Student: A proline, flanked by a cysteine and a phenylalanine in a loop, marks this site on transcription elongation factor 1 homolog. Here are the sequences.

Target: MGRSKVKKVKPRKKRPLKLDKQFNCPFCSYKKSVDVKLHRSKGIGELMCLKCGVKYVNQITSLDECIDVYSEWVDKCLDANKKGCNELFFNEDLASFNNLED

Starting minibinder: QQLQQGGGTPRQQKYNRRLMRKLRQKEREKAVLEIQIMPKMIMIKMLMMMIMRILRRNKGHPSRRARRMIRRLMMMIMRNMMRIMMLMIELAQ

Here is the predicted structure of the unmutated complex.
Amino acid sequence: MGRSKVKKVKPRKKRPLKLDKQFNCPFCSYKKSVDVKLHRSKGIGELMCLKCGVKYVNQITSLDECIDVYSEWVDKCLDANKKGCNELFFNEDLASFNNLED
Amino acid sequence: QQLQQGGGTPRQQKYNRRLMRKLRQKEREKAVLEIQIMPKMIMIKMLMMMIMRILRRNKGHPSRRARRMIRRLMMMIMRNMMRIMMLMIELAQ
């Protein structure tokens, strides 16, 4: 009977779903290489790829999570990737291959 | 007054927001794979154009040096295609 006095009978509180703070980098092949930090007192979200060193900083609200900063960065990377693809078709490296002699 | 779907205590609403964020993470991970595929496809197109230019300049009869360059460009194409194939398999999961 003494054991019941020390036993906690309250059900365990339901835990919220865990949200990741590390993500895949669009620029390198390493998984979970992008680390996101939220500086909520400053209203700033910051991320960096630990492998290639690319960084991104943006403003956040009190409701933003790490995935929100990452998602905005990925959207910007997609837009920049489309612009960079057009530039690659006119890259000077093509000129070096065009100088092949007979 | 506003209609609320899904019913909600503040605790349930917080749970639903986190679930939606987790689902969005999966979407962004797929978008990352698509972003990684695009420059490899463009590199393949560029390498193919280089090969065609070499062949055109040599009127289809490339020298030994030109043939070595074409083989090098072909190997670069194959590497990029293998990488794309691996990314496409991961994307399908």

How do the two meet?

Tutor: The binder's first helix runs from the target's Leu17 and Leu19, past that proline, Pro26, and along the helical stretch from Ile67 to Phe89. Its second helix touches only sparingly. All structures and outcomes here are computed, not measured, with each effect coming from a comparison of predicted interfaces. Every mutation is in the binder and is judged against the running best, initially the starting design.

Student: The first step is E90R. Glu90, in the second helix, forms a salt bridge with target Lys31. Is the mutation affinity-enhancing, affinity-reducing or neutral?

Tutor: Neutral, by prediction, so it is not kept. Arg90 puts a positive charge near Lys31, while binder Gln25 gains contacts with target Leu19 and Asp20. The salt bridge may contribute little, or those gains may offset its loss.

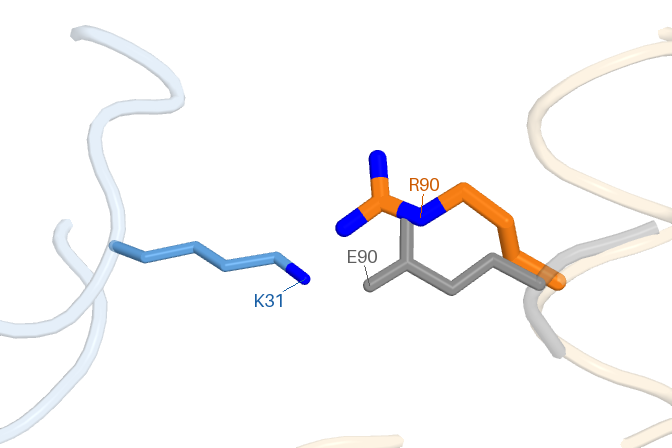
E90R beside target Lys31, with the old side chain gray, the new one orange and target residues blue. In every panel, a dashed line is a polar contact in that particular model; a bond that most other predictions lack is treated as absent in the text.

Student: Arg57, late in the first helix, grazes target Phe97 and Asn99. With R57K, would the complex be more or less stable?

Tutor: About equally stable in the model. Lysine brushes target Glu101 and Asp102 instead, and binder Lys45 loses target Phe89. Exchanging one glancing contact for another probably matters little.

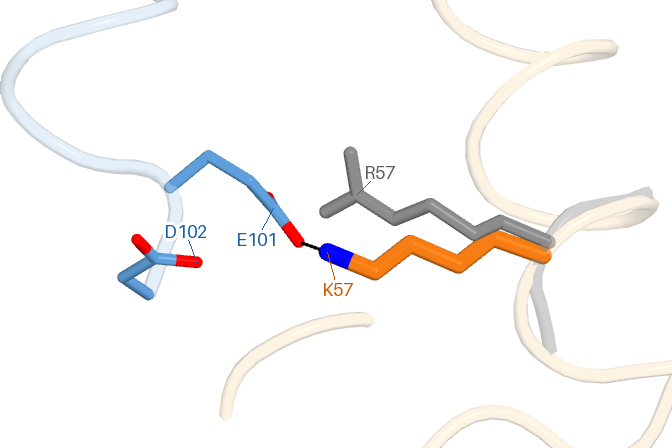
R57K with target Glu101 and Asp102, the old binder laid onto the new pose.

Student: Suppose R83H were present, replacing a second-helix arginine that just reaches target Ser29. Would binding be poorer or better?

Tutor: It is expected to be about as good as before. Histidine has no lasting partner, and binder Lys22 picks up target Leu17. The touch on Ser29 seems dispensable.

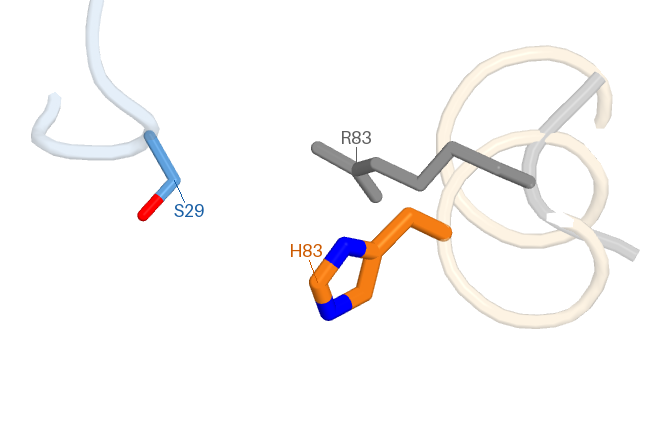
R83H near target Ser29.

Student: Asn58, in the first helix, makes no consistent target contact. Is N58Q harmful or helpful?

Tutor: Neither, the prediction suggests. Glutamine carries the same amide on a longer arm and still finds no partner.

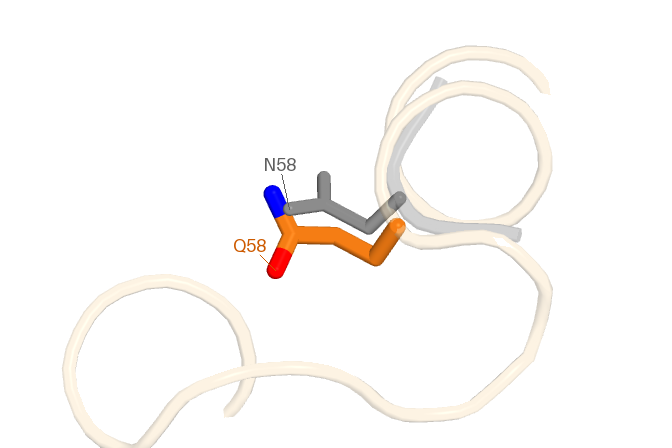
N58Q, with the old binder laid onto the new pose and no target residue close enough to draw.

Student: Met38, midway along the first helix, rests against target Cys85. How would you classify M38L?

Tutor: As neutral for predicted affinity. Leucine keeps Cys85 and adds target Asn81, and binder Lys22 meets target Leu17. Both side chains are hydrophobic and similar in size, which may make them interchangeable in this setting. Met38 stays.

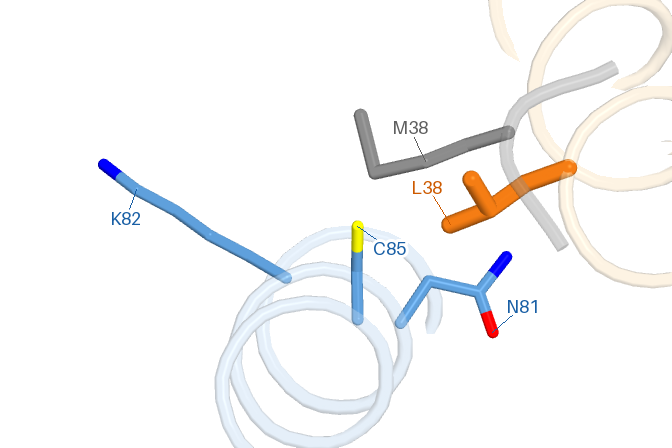
M38L with target Asn81, Lys82 and Cys85.

Student: Lys22, in the first helix, hydrogen-bonds to the backbone of target Lys18. Would K22G leave the complex more or less stable?

Tutor: Less stable, as computed, so it is dropped. The model cannot place this variant reliably, which leaves its contacts unknown. Glycine has no side chain to reach the target loop and tends to loosen helices, and either could be responsible.

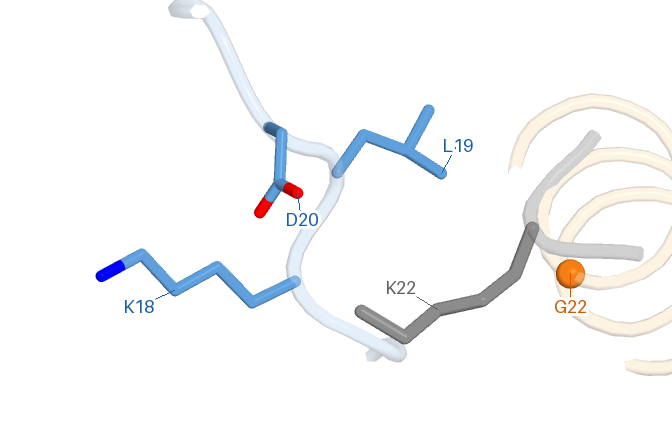
K22G with target Lys18, Leu19 and Asp20, the variant laid onto the earlier design's pose.

Student: Back to Arg57 and its light touch on target Phe97 and Asn99. Suppose it became histidine, R57H. How would the binder fare?

Tutor: About as well as before, by prediction. His57 holds no regular contact. With lysine also tolerated, this position appears peripheral.

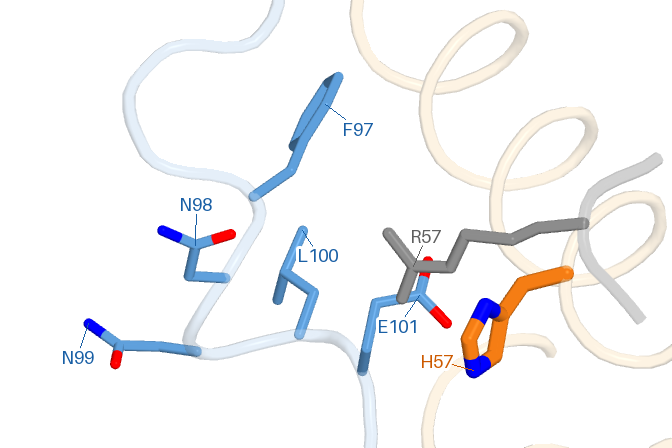
R57H near the target stretch from Phe97 to Glu101.

Student: Ser63, in the loop between the binder's helices, has no stable target partner. Does S63A harm or help?

Tutor: Apparently neither, in the model. Alanine has no partner either. The pose shifts, which the contacts don't explain. The starting design is still the running best.

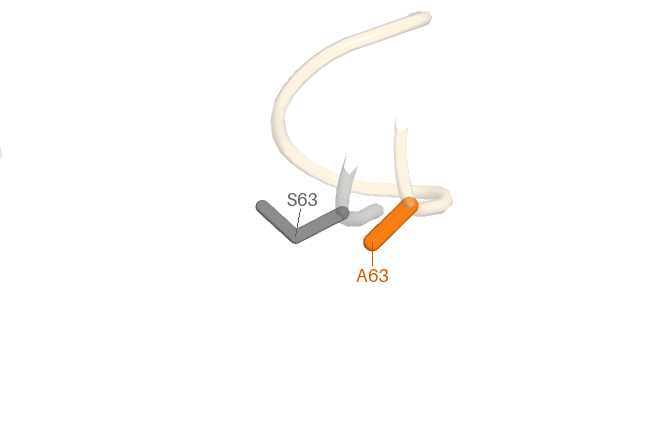
S63A, with the old binder laid onto the new pose and no target residue near enough to show.

Student: Arg28, in the first helix, lies against target Tyr70, Ser71 and Val74 and forms a salt bridge with Asp75. Does R28A enhance affinity, reduce it or leave it alone?

Tutor: It is predicted to enhance affinity greatly, and becomes the running best. Ala28 retains Tyr70 and Ser71 but gives up Val74 and Asp75. Binder Arg24 now pairs with target Asp68 and leans on Ser71, binder Met46 reaches target Phe97, and binder Glu29 no longer sits near the like-charged target Asp20. Perhaps arginine is too bulky here, and a small, helix-friendly alanine lets the two helices settle together. A salt bridge need not be worth the space it takes.

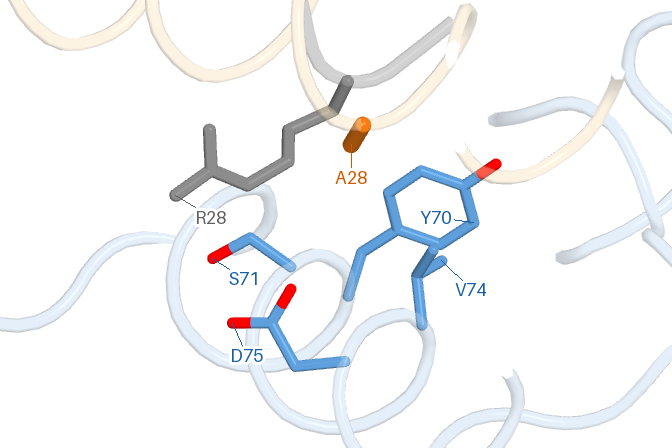
R28A with target Tyr70, Ser71, Val74 and Asp75.

Student: In this design, Met38 touches target Lys82 and Cys85. If M38L went in now, what would happen to the complex's stability?

Tutor: Modelled stability is about equal, so methionine remains. Leucine contacts Asn81 and Cys85. Binder Ile35 trades its packing against Asn81 for a backbone hydrogen bond, and binder Met46 loses target Phe97. These exchanges seem to balance.

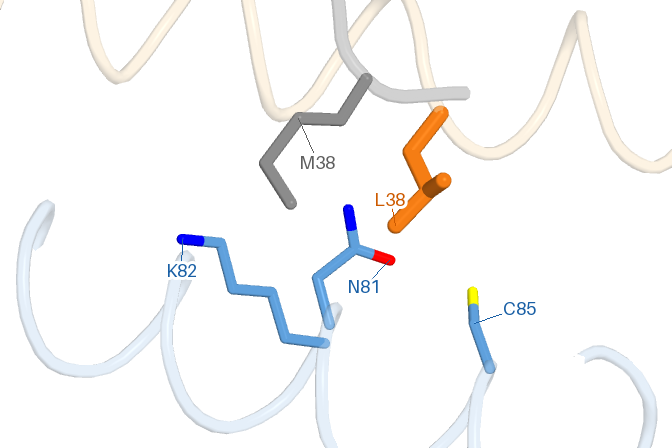
M38L in the Ala28 design, with target Asn81, Lys82 and Cys85.

Student: Ala31, in the first helix, only skims target Val74 and Leu78. Suppose A31M were present. Would binding be poorer or better?

Tutor: Much the same, the model says. Methionine nestles against both residues, while binder Met46 loses target Phe97. There is apparently room for a larger hydrophobic group, but filling it brings no net benefit.

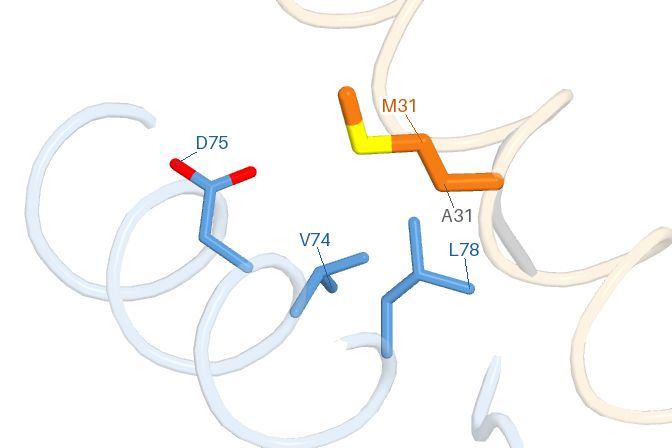
A31M with target Val74, Asp75 and Leu78.

Student: Arg18, early in the first helix, lies on target Leu17 and Leu19 and hydrogen-bonds to the Leu17 backbone. Is R18L harmful or helpful?

Tutor: Neither, as far as the prediction goes. Leucine loses the hydrogen bond but keeps both nonpolar contacts. Arginine's hydrocarbon stem may be the useful part, and leucine can stand in for it.

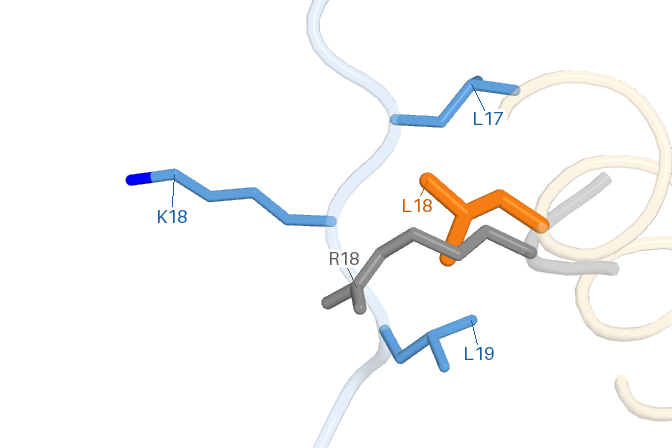
R18L with target Leu17, Lys18 and Leu19.

Student: Arg24, in the same helix, has that salt bridge to target Asp68 and rests on Ser71. Which class does R24I fall into?

Tutor: Neutral, in computed affinity. Isoleucine merely brushes target Ile67 and Ser71. The salt bridge goes at no clear cost, so it is unlikely to explain the gain from R28A by itself. The running best still carries only R28A.

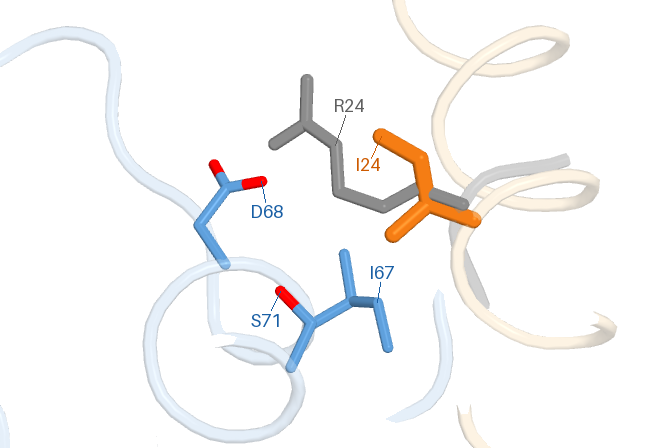
R24I with target Ile67, Asp68 and Ser71.

Student: Pro39 sits within the first helix, in faint contact with target Asn81. Would P39R make the complex more or less stable?

Tutor: More stable, by prediction, and it joins the running best. Arg39 lies against target Phe27. Binder Arg24 gains a hydrogen bond to target Ser71 and binder Lys45 reaches target Leu88. Binder Met38 shifts from Cys85 toward Asn81, while binder Ile35 and Met46 lose target Asn81 and Phe97, respectively. Arginine suits an aromatic face, and removing proline restores a backbone hydrogen-bond donor to the helix. Either may help, and this step cannot separate them.

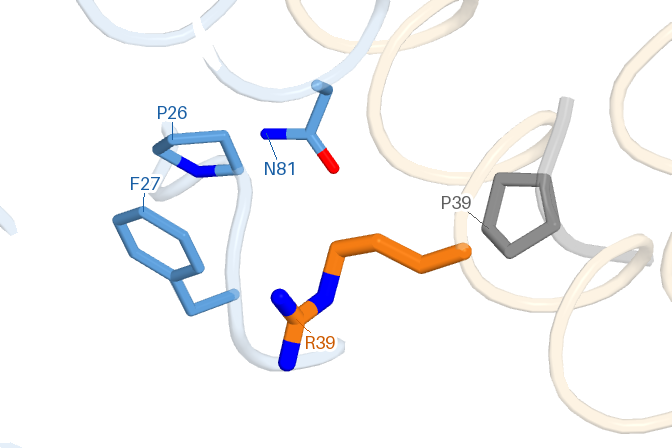
P39R with target Pro26, Phe27 and Asn81.

Student: Arg18 still contacts target Leu17 and Leu19, with its hydrogen bond to the backbone. Suppose we had R18M. What becomes of binding?

Tutor: It is predicted to stay about as good. Methionine keeps both leucines without the hydrogen bond, and binder Lys45 loses target Leu88. As with R18L, nonpolar contact seems sufficient. Arginine stays.

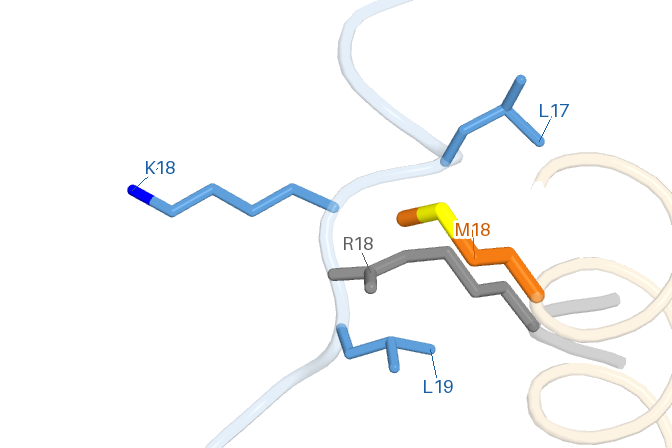
R18M with target Leu17, Lys18 and Leu19.

Student: With Arg39 next door, Met38 now touches target Leu78, Asn81 and Lys82. Is M38L harmful or helpful here?

Tutor: Helpful, the model indicates, and it is carried forward. Leu38 keeps Asn81 and Lys82 and exchanges Leu78 for Cys85. Binder Met41 also reaches Cys85, though binder Gln36 loses a hydrogen bond to the backbone of target Cys28. Since the same mutation is neutral in both designs with Pro39, P39R may reposition this turn of the helix so that leucine fits better.

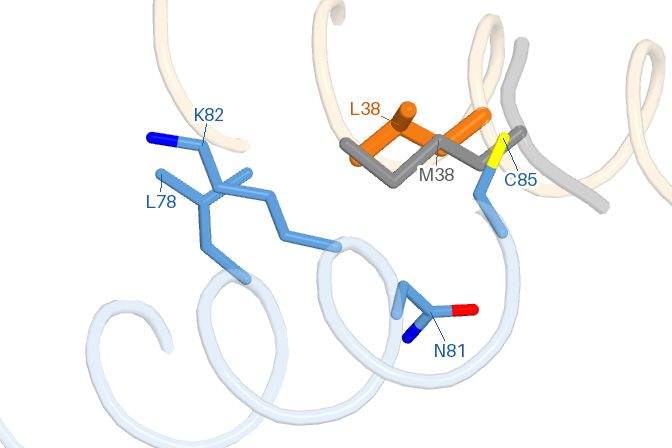
M38L in the Arg39 design, with target Leu78, Asn81, Lys82 and Cys85.

Student: Arg21, in the first helix, lies against target Leu19, Glu65 and Ile67, hydrogen-bonds to the Leu63 backbone and forms a salt bridge with Asp68. How would you classify R21V?

Tutor: As affinity-reducing in the prediction, so it is discarded. Valine keeps only Leu19. Binder Ile35 gains target Val74, but binder Tyr15 loses target Leu17, and binder Arg18 loses Leu19 and its hydrogen bond to Leu17. Arginine's length and charge probably anchor this end of the helix in an acidic patch that valine cannot reach.

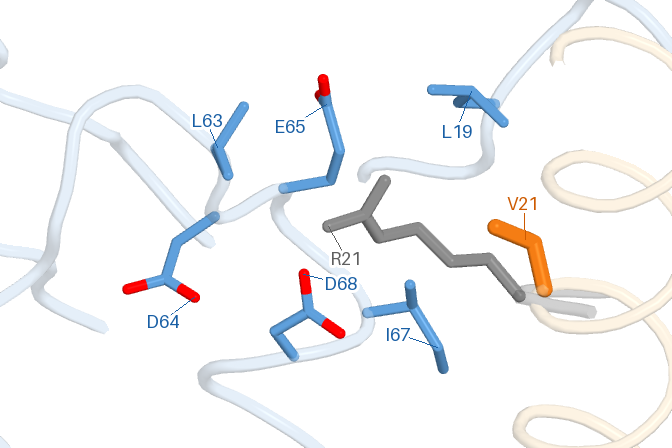
R21V with target Leu19, Leu63, Asp64, Glu65, Ile67 and Asp68.

Student: Which design comes out best overall?

Tutor: The one with R28A+M38L+P39R, predicted to be far better than the start, with a confidently modelled interface.

Its sequence: QQLQQGGGTPRQQKYNRRLMRKLRQKEAEKAVLEIQILRKMIMIKMLMMMIMRILRRNKGHPSRRARRMIRRLMMMIMRNMMRIMMLMIELAQ

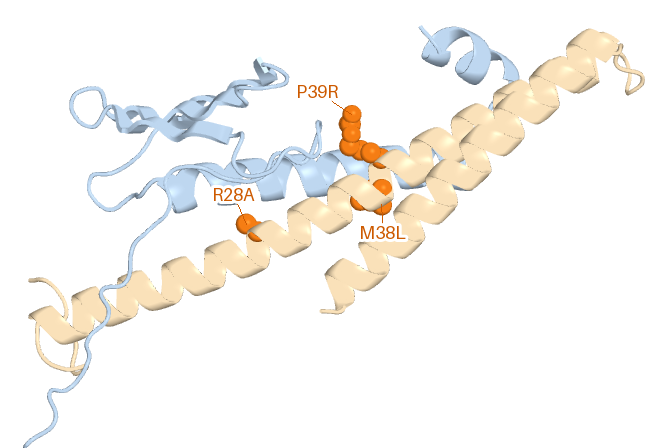
The whole final complex, with the target pale blue, the binder pale orange and the side chains changed by R28A+M38L+P39R as orange spheres.

Student: So what does this target want from a binder?

Tutor: The predictions favor a long helix anchored by Arg21 near target Glu65 and Asp68, with Lys22 reaching the Lys18 backbone. Position 18 can meet target Leu17 and Leu19 with arginine, leucine or methionine. They favor small alanine at 28, facing target Tyr70, arginine at 39, against target Phe27, and, in that setting, leucine at 38, by target Asn81, Lys82 and Cys85.

The modelled interface also uses binder Gln25 at target Asp20 and Phe23, binder Val32, Ile35 and Gln36 around target Pro26, and binder Met41, Ile42, Lys45 and Met49 along target Cys85, Leu88, Phe89 and Phe97, though no step mutates these. Positions 24, 31, 57, 58, 63, 83 and 90 tolerate the changes tried. The predictions advise against valine at 21, glycine at 22, bulky arginine at 28 and proline at 39, and against assuming that every salt bridge is worth keeping.